Nanobody design against argininosuccinate lyase

The target is argininosuccinate lyase from Acidobacteriota: MRSIIKMALMALLTAGIFYLPGVTTAEVSAQAAQDFTVVNKTGIEIYALYVSPNTSDDWGDDILGADTLANNDELDIVFDRKEKATYWDIRIEDKDGNYIEWDKFNLRKISKITLFYKNRKPTAVVE

The starting nanobody, numbered sequentially rather than by an antibody scheme: QVQLQESGGGLVQPGGSLTLSCAASGYPISDYAMGWFRQAPGKENEGVAAIGKSGIIMTYADSVKGRFTISRDNAKDTVYLRMNSLKPEDTAIYYCASGVSLSPRSDTALYWGQGTQVTVSS

A model of the two together, with the target as the first chain:
């Protein structure tokens, strides 16, 4: 029937024994390159663009300011080398303030995000 | 009234380096994205680099990526452009600007500096 019996009973007792020195590997500095390209293939002219850490409760600055990102255009985004966040969210707005959001991009593994909007469904392709 | 004062321009050989500075007065720059633009003789004004108001996010023109670095020190109301591996095609008047867009190909800004000449010549 259901796998209710596979409970956490055994997991709690093994945690202390497995603190072996070789279990955790320190991150290498390659993760400091959160830099990525955002590509607009939504068919929408983007009037506001936000990129914010997934852990933040604030979207921060509109990257575009008074400008826009036209359909089929792209923007390379470079991060301060001291920035450590791994997961990032993206929000776009049209001229009327309607918005679309994508969340939880792993920018330590992704160098390009292409945004699509088709049949009122937002999707993205990462590279 | 906001004033932007560029400095650090000059004559340099190909492959050389320069650092431009832009000191702002009349308001704190911490509320604005800042940028550098350049205009070469006979050419249109071109965005070079821009930096968001917190200093976390930057953009660069394709022609300068990997060679130029924009930075800001909001406590000093100053923006910098570190230029390495300079080429003759980098010869231009460089303008600091306030209230810029991070979008490529934008030349919108609230305030402009007077410009500083950079000449790359053997």
């Amino acid at each position: 029937m259901r796998s209710i019996i596979k409970m956490a009973l055994m997991a709690l007792l093994t945690a202390g024994i497995f603190y072996l020195p070789g279990v955790t590997t320190a991150e290498v500095s390659a993760q400091a390159a959160q830099d990525f390209t955002v590509v607009n293939k939504t068919g929408i002219e983007i009037y506001a663009l936000y990129v914010s850490p997934n852990t933040s409760d604030d979207w921060g600055d509109d990257i575009l300011g008074a400008d826009t990102l036209a359909n089929n255009d792209e923007l390379d985004i470079v991060f301060d080398r001291k920035e450590k966040a791994t997961y990032w969210d993206i929000r776009i707005e049209d001229k009327d303030g309607n918005y679309i959001e994508w969340d939880k991009f792993n920018l330590r593994k992704i160098s390009k995000i292409t945004l699509f909007y088709k049949n009122r469904k937002p999707t993205a392709v990462v590279e | 009234q906001v004033q932007l004062q560029e400095s650090g321009g000059g004559l340099v050989q190909p492959g050389g380096s320069l650092t431009l500075s832009c000191a702002a007065s009349g308001y704190p720059i911490s509320d604005y994205a800042m940028g550098w633009f350049r205009q070469a003789p006979g050419k249109e004004n071109e965005g070079v680099a821009a930096i968001g108001k917190s200093g976390i996010i930057m953009t660069y023109a394709d022609s300068v990526k990997g060679r130029f670095t924009i930075s800001r020190d909001n406590a000093k109301d100053t923006v910098y452009l570190r230029m390495n591996s300079l080429k003759p095609e980098d010869t231009a008047i460089y303008y600091c600007a306030s209230g810029v867009s991070l979008s490529p190909r934008s030349d919108t800004a609230l305030y402009w500096g007077q410009g500083t000449q950079v000449t790359v010549s053997s």

All structures and effects on binding here are computed predictions, not measurements.

Variant 1. Ser101→Asn/Leu102→Phe/Ser103→Val alters the binder's CDR3 loop, where the original residues hydrogen-bond to the target's Leu64 backbone, Ile63 backbone and Asp67, respectively. The calculation strongly disfavors it against the starting design, which remains the incumbent. No reliable binding pose emerges. Three larger side chains may crowd the loop, but their effects cannot be separated.

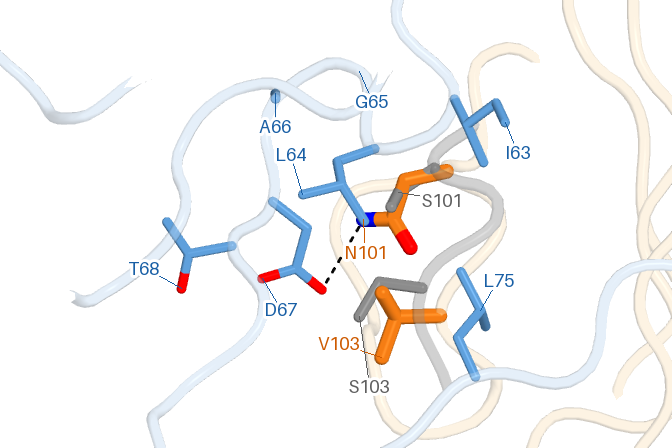
Ser101→Asn/Ser103→Val near target Leu64 and Asp67, with old side chains gray, new ones orange and target residues blue. Throughout, dashed lines are the polar contacts of just the one model drawn; the text follows the consensus of the predictions, so the two can differ.

Variant 2. Lys53→Val/Met58→Thr/Leu102→Arg replaces residues that rest against the target's Asp61, Val78 and Phe79, and Ile63, respectively. It is heavily disfavored. The binder cannot be placed with confidence, possibly because threonine and arginine are poor substitutes for two hydrophobic side chains.

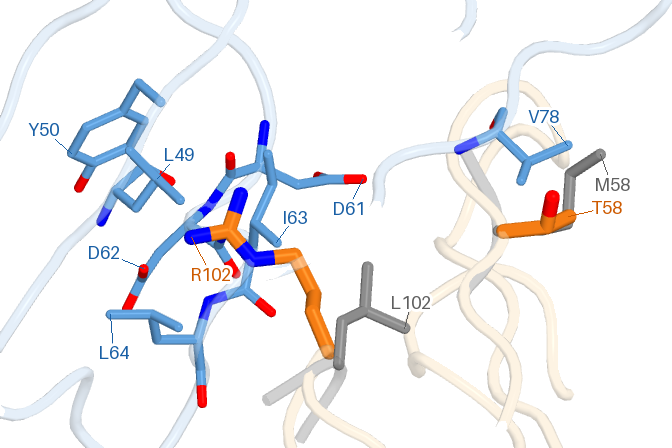
Met58→Thr/Leu102→Arg overlaid on the incumbent's pose, near target Ile63 and Val78.

Variant 3. Lys53→Arg/Ile57→Leu/Thr59→Ser makes conservative changes in CDR2. The lysine touches target Asp61, the isoleucine target Ile77 and Phe79, and the threonine target Leu75. The calculation disfavors this by a wide margin and gives no dependable pose. Side-chain shape may matter here, since two beta-branched residues are lost.

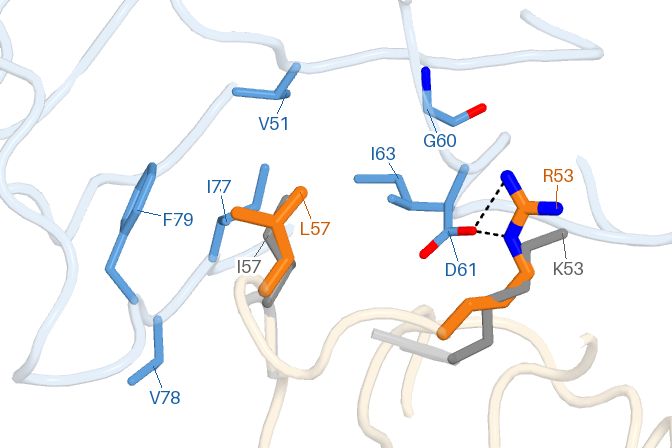
Lys53→Arg/Ile57→Leu with target Asp61, Ile77 and Phe79.

Variant 4. Leu102→Arg/Ser103→Lys/Pro104→Tyr changes the binder's contacts with target Ile63, Asp67 and Leu75. The variant is strongly disfavored, and its placement is uncertain. Adding positive charge near an acidic target loop is apparently not enough.

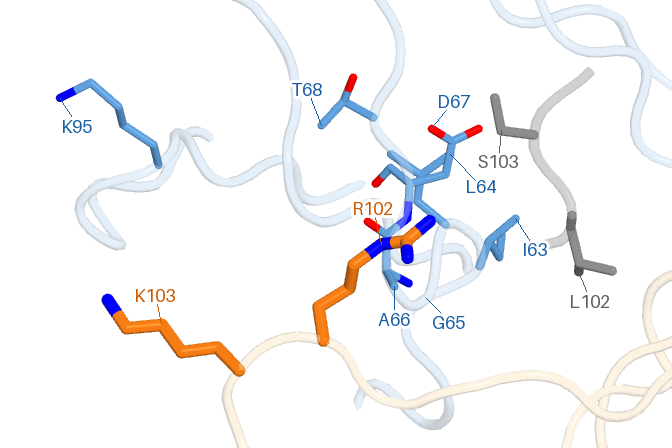
Leu102→Arg/Ser103→Lys overlaid on the incumbent's pose, near target Ile63 and Asp67.

Variant 5. In Gly55→Ala/Ile56→Val/Ser101→Gly, the original glycine grazes target Asp80, the isoleucine pairs with that residue's backbone, and the serine bonds to target Leu64. The calculation sharply disfavors the set. No trustworthy contacts are available, though alanine might restrict a CDR2 turn that needs glycine's flexibility.

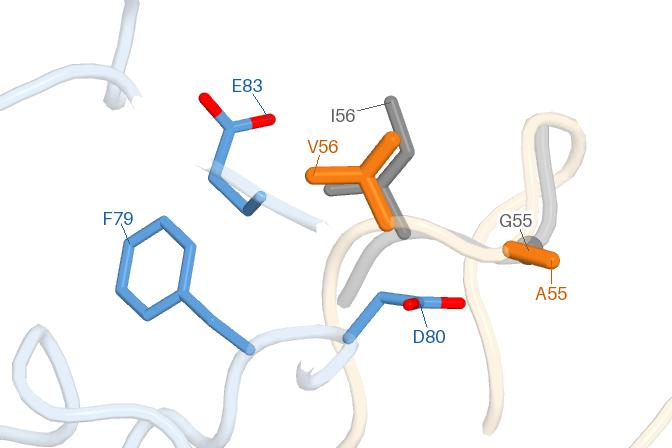
Gly55→Ala/Ile56→Val beside target Phe79, Asp80 and Glu83.

Variant 6. Ser101→Lys/Ser103→Gly/Ser106→Asn removes the binder serines clustered around target Asp67. This too is strongly disfavored, with no settled pose. Replacing these small hydrogen-bond donors together may leave the aspartate without well-placed partners.

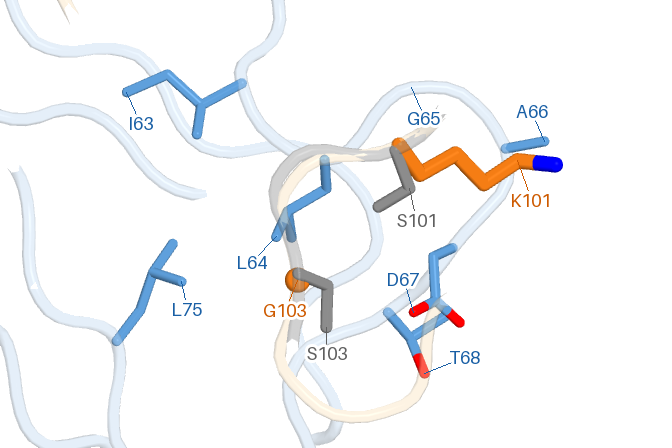
Ser101→Lys/Ser103→Gly overlaid on the incumbent's pose, near target Leu64 and Asp67.

Variant 7. Ser54→Ile/Leu102→Gly/Ser106→Glu affects a glancing contact with target Asp61, packing against target Ile63 and a hydrogen bond to target Asp67. It is disfavored by the calculation. The pose is unresolved, but glutamate could repel the aspartate, and glycine has no side chain to pack.

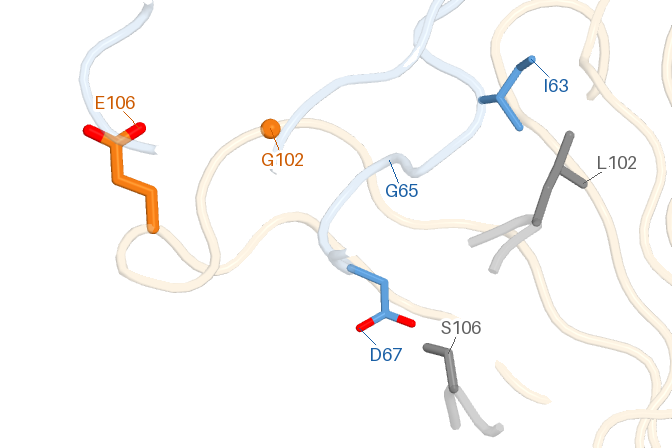
Leu102→Gly/Ser106→Glu overlaid on the incumbent's pose, near target Ile63 and Asp67.

Variant 8. Lys53→Ile/Ser101→Val/Leu102→Arg replaces partners of target Asp61, Leu64 and Ile63. The calculation heavily disfavors it and finds no convincing pose. Mismatched polarity is a plausible cause, with hydrophobic groups introduced near aspartates and a charge near isoleucine.

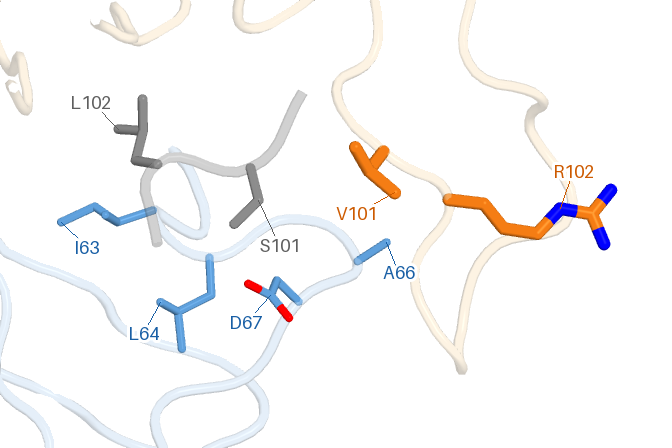
Ser101→Val/Leu102→Arg overlaid on the incumbent's pose, near target Ile63, Leu64 and Asp67.

Variant 9. In Ala33→Ile/Ser103→Ala/Pro104→Leu, the original CDR1 alanine has no consistent partner, the serine bonds to target Asp67, and the proline lies against target Leu75. The calculation is about neutral, so the incumbent stays. Binder Ile33 reaches target Ile63, while Ala103 makes only faint contact and Leu104 none that persists. Binder Arg105 gains a salt bridge to target Asp67 and Thr108 packs there, but Ser101 loses its hydrogen bond and Ser106 its packing. Gains and losses seem to cancel.

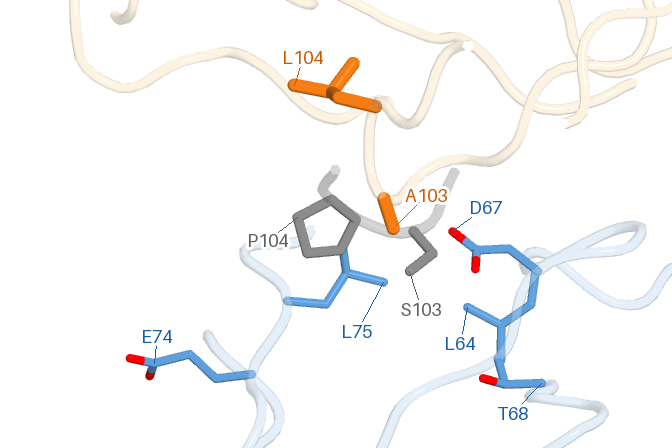
Ser103→Ala/Pro104→Leu with target Asp67 and Leu75.

Variant 10. Gly52→Pro/Leu102→Phe/Ser106→Val changes residues that brush target Asp61, hold target Ile63 and bond to target Asp67. It is strongly disfavored, leaving no reliable pose. Proline may distort CDR2, and valine cannot supply serine's hydrogen bond.

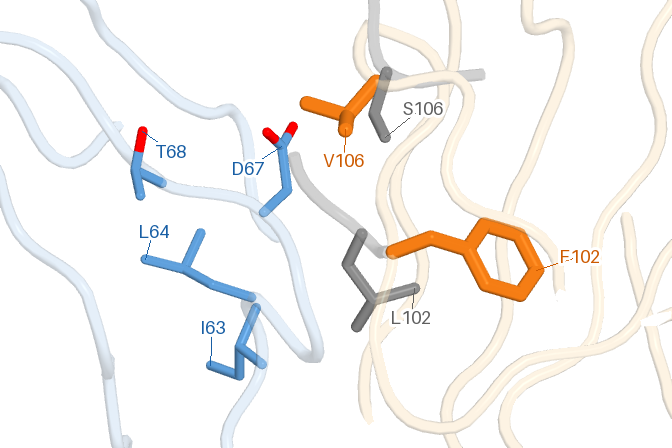
Leu102→Phe/Ser106→Val overlaid on the incumbent's pose, near target Ile63 and Asp67.

Variant 11. Ile56→Met/Ser101→Pro/Leu102→Gly replaces residues that hydrogen-bond to the target backbone at Asp80, Leu64 and Ile63. The calculation disfavors it. The binder adopts a different pose, in which its Met56 keeps the backbone bond and lies against target Asp80, Lys82 and Glu83. Binder Pro101 and Gly102 make no lasting contact, a loss that probably outweighs the new packing.

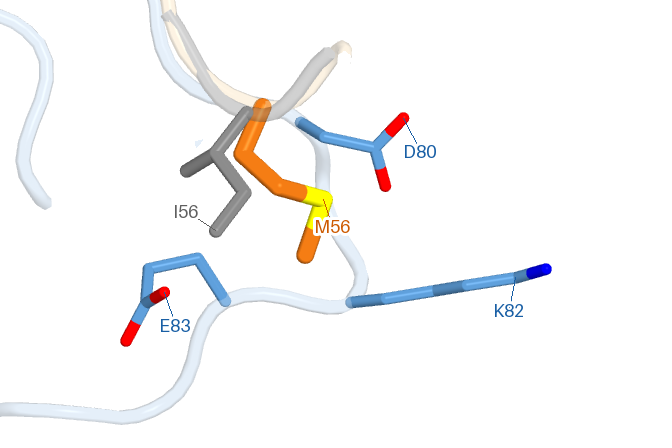
Ile56→Met near target Asp80, Lys82 and Glu83, with the old binder overlaid on the new pose.

Variant 12. Lys53→Pro/Ser103→Lys/Pro104→Tyr alters contacts with target Asp61, Asp67 and Leu75. The result is heavily disfavored, with no secure placement. The lysine and tyrosine pair also appears in variant 4 and may fit poorly, although it is never tested alone.

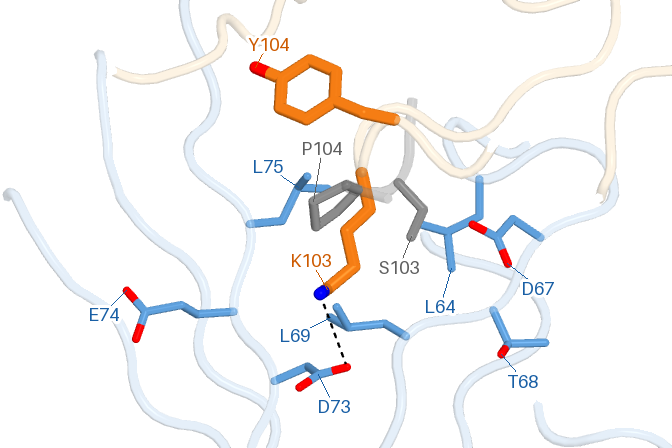
Ser103→Lys/Pro104→Tyr with target Asp67, Asp73 and Leu75.

Variant 13. Gly55→Asp/Thr59→Ala/Leu102→Asp changes a light contact with target Asp80 and packing against target Leu75 and Ile63. The calculation strongly disfavors it. The pose is uncertain, but an already acidic surface could well repel the added carboxylates.

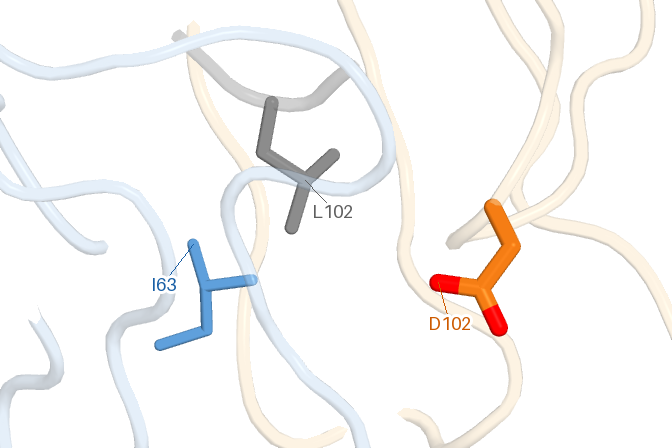
Leu102→Asp overlaid on the incumbent's pose, beside target Ile63.

Variant 14. Ser54→Asn/Gly55→Ala/Leu102→Val modifies two residues that skim target Asp61 and Asp80, along with the partner of target Ile63. It is disfavored by a large margin and yields no dependable pose. Valine may fit less well than leucine, or losing the glycine may be costly.

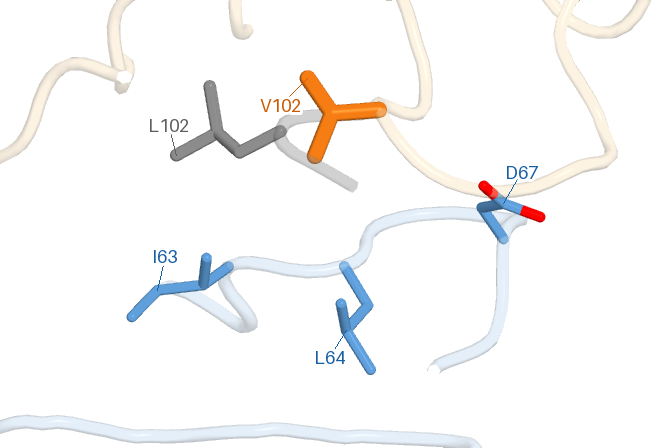
Leu102→Val overlaid on the incumbent's pose, near target Ile63, Leu64 and Asp67.

Variant 15. In Lys53→Arg/Ile57→Val/Ser101→Asp, the lysine meets target Asp61, the isoleucine target Ile77 and Phe79, and the serine target Leu64 and Asp67. The calculation sharply disfavors the combination. Without a credible pose, reduced hydrophobic packing and repulsion from target Asp67 remain conjectures.

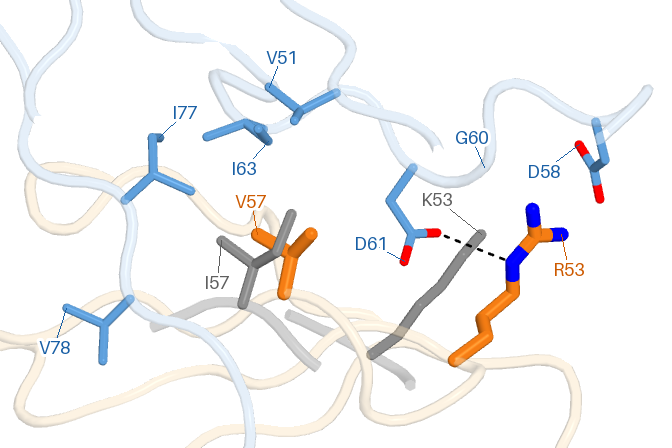
Lys53→Arg/Ile57→Val with target Val51, Asp61 and Ile77.

Variant 16. Gly52→Glu/Ser54→Thr/Ser101→Gly replaces two residues that graze target Asp61 and the serine bonded to target Leu64. It is favored by the calculation and becomes the incumbent, carrying all three mutations forward. Binder Glu52 and Thr54 have no stable partners, Gly101 only skims the target loop around Leu64, and binder Ile56 gains packing against target Glu83. These contacts do not readily explain the improvement.

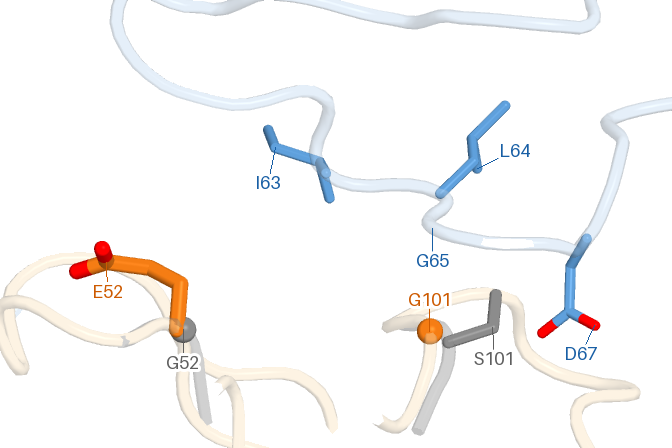
Gly52→Glu/Ser101→Gly with target Ile63, Leu64, Gly65 and Asp67.

Variant 17. Ile57→Val/Ser103→Ile/Ser106→Asn is made on the new incumbent. Here the isoleucine rests on target Val51 and Phe79, while binder Ser103 touches target Asp67 and Ser106 hydrogen-bonds to it. The variant is strongly disfavored and has no reliable pose. As in variant 15, shortening binder residue 57 may loosen hydrophobic packing.

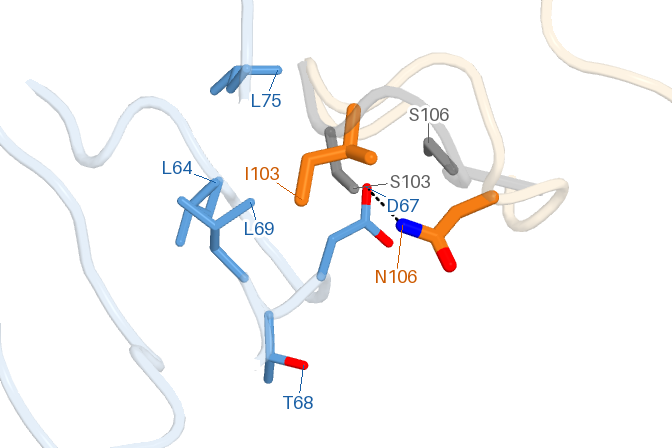
Ser103→Ile/Ser106→Asn with target Leu64, Asp67 and Leu75.

Variant 18. Lys53→Thr/Ser103→Arg/Thr108→His replaces a lysine salt-bridged to target Asp61, a serine touching target Asp67 and a threonine that just reaches target Ala66 and Asp67. The calculation favors it, making it the incumbent. The pose shifts, with binder Thr53 hydrogen-bonding to target Asp61 and binder His108 settling against target Ala66 and Asp67. Binder Arg103 lies along target Leu64, Leu69 and Leu75, bonds to the backbone of target Thr68 and forms a salt bridge with target Asp73. Binder Arg105 moves its salt bridge from target Asp73 to Asp67. In exchange, binder Pro104 loses its packing, Ser106 loses its hydrogen bond, and Glu52 approaches the like-charged target Asp61. Arginine's long aliphatic stem and charged tip plausibly suit the leucine patch and its acidic rim, though no single mutation can be credited.

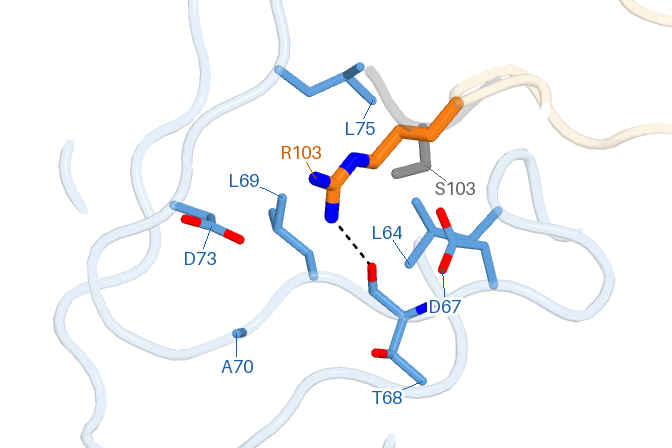
Ser103→Arg among target Leu64, Thr68, Leu69, Asp73 and Leu75.

The best design is variant 18, which carries Gly52→Glu/Lys53→Thr/Ser54→Thr/Ser101→Gly/Ser103→Arg/Thr108→His. It is strongly favored over the start, and its interface is predicted with moderate confidence.

Its sequence is: QVQLQESGGGLVQPGGSLTLSCAASGYPISDYAMGWFRQAPGKENEGVAAIETTGIIMTYADSVKGRFTISRDNAKDTVYLRMNSLKPEDTAIYYCASGVGLRPRSDHALYWGQGTQVTVSS

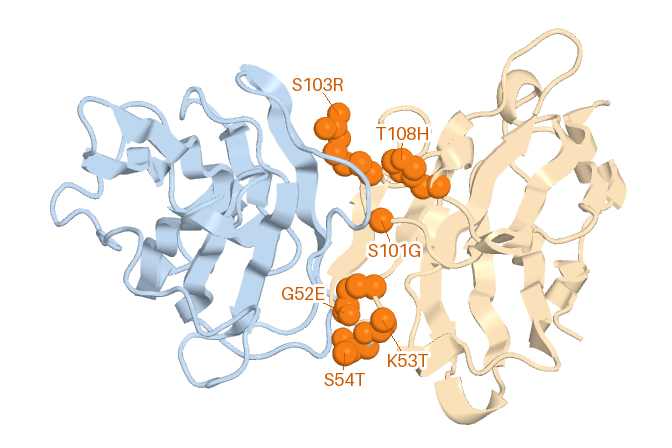
The final complex, with the target pale blue, the binder pale orange and side chains that differ from the start as orange spheres.

The predictions favor a binder that pairs its backbone with the target's and packs hydrophobic side chains alongside. Binder Ile56 and Met58 pair with target Asp80 and Val78, supported by packing from binder Ile57, Thr59 and Tyr60 and a salt bridge from binder Lys65 to target Asp76. Binder Leu102 both pairs with and rests against target Ile63. Around this core, the preferred binder combines arginines at 103 and 105 for target Asp73 and Asp67, a small hydrogen-bonding threonine at 53, glycine at 101 and histidine at 108.

The predictions argue against replacing binder Gly55, Ile57, Thr59, Leu102 or Ser106, and give no support to lysine or beta-branched residues at 103. Every variant with such a change is disfavored, although each also carries other mutations, so these cautions are inferences from combinations.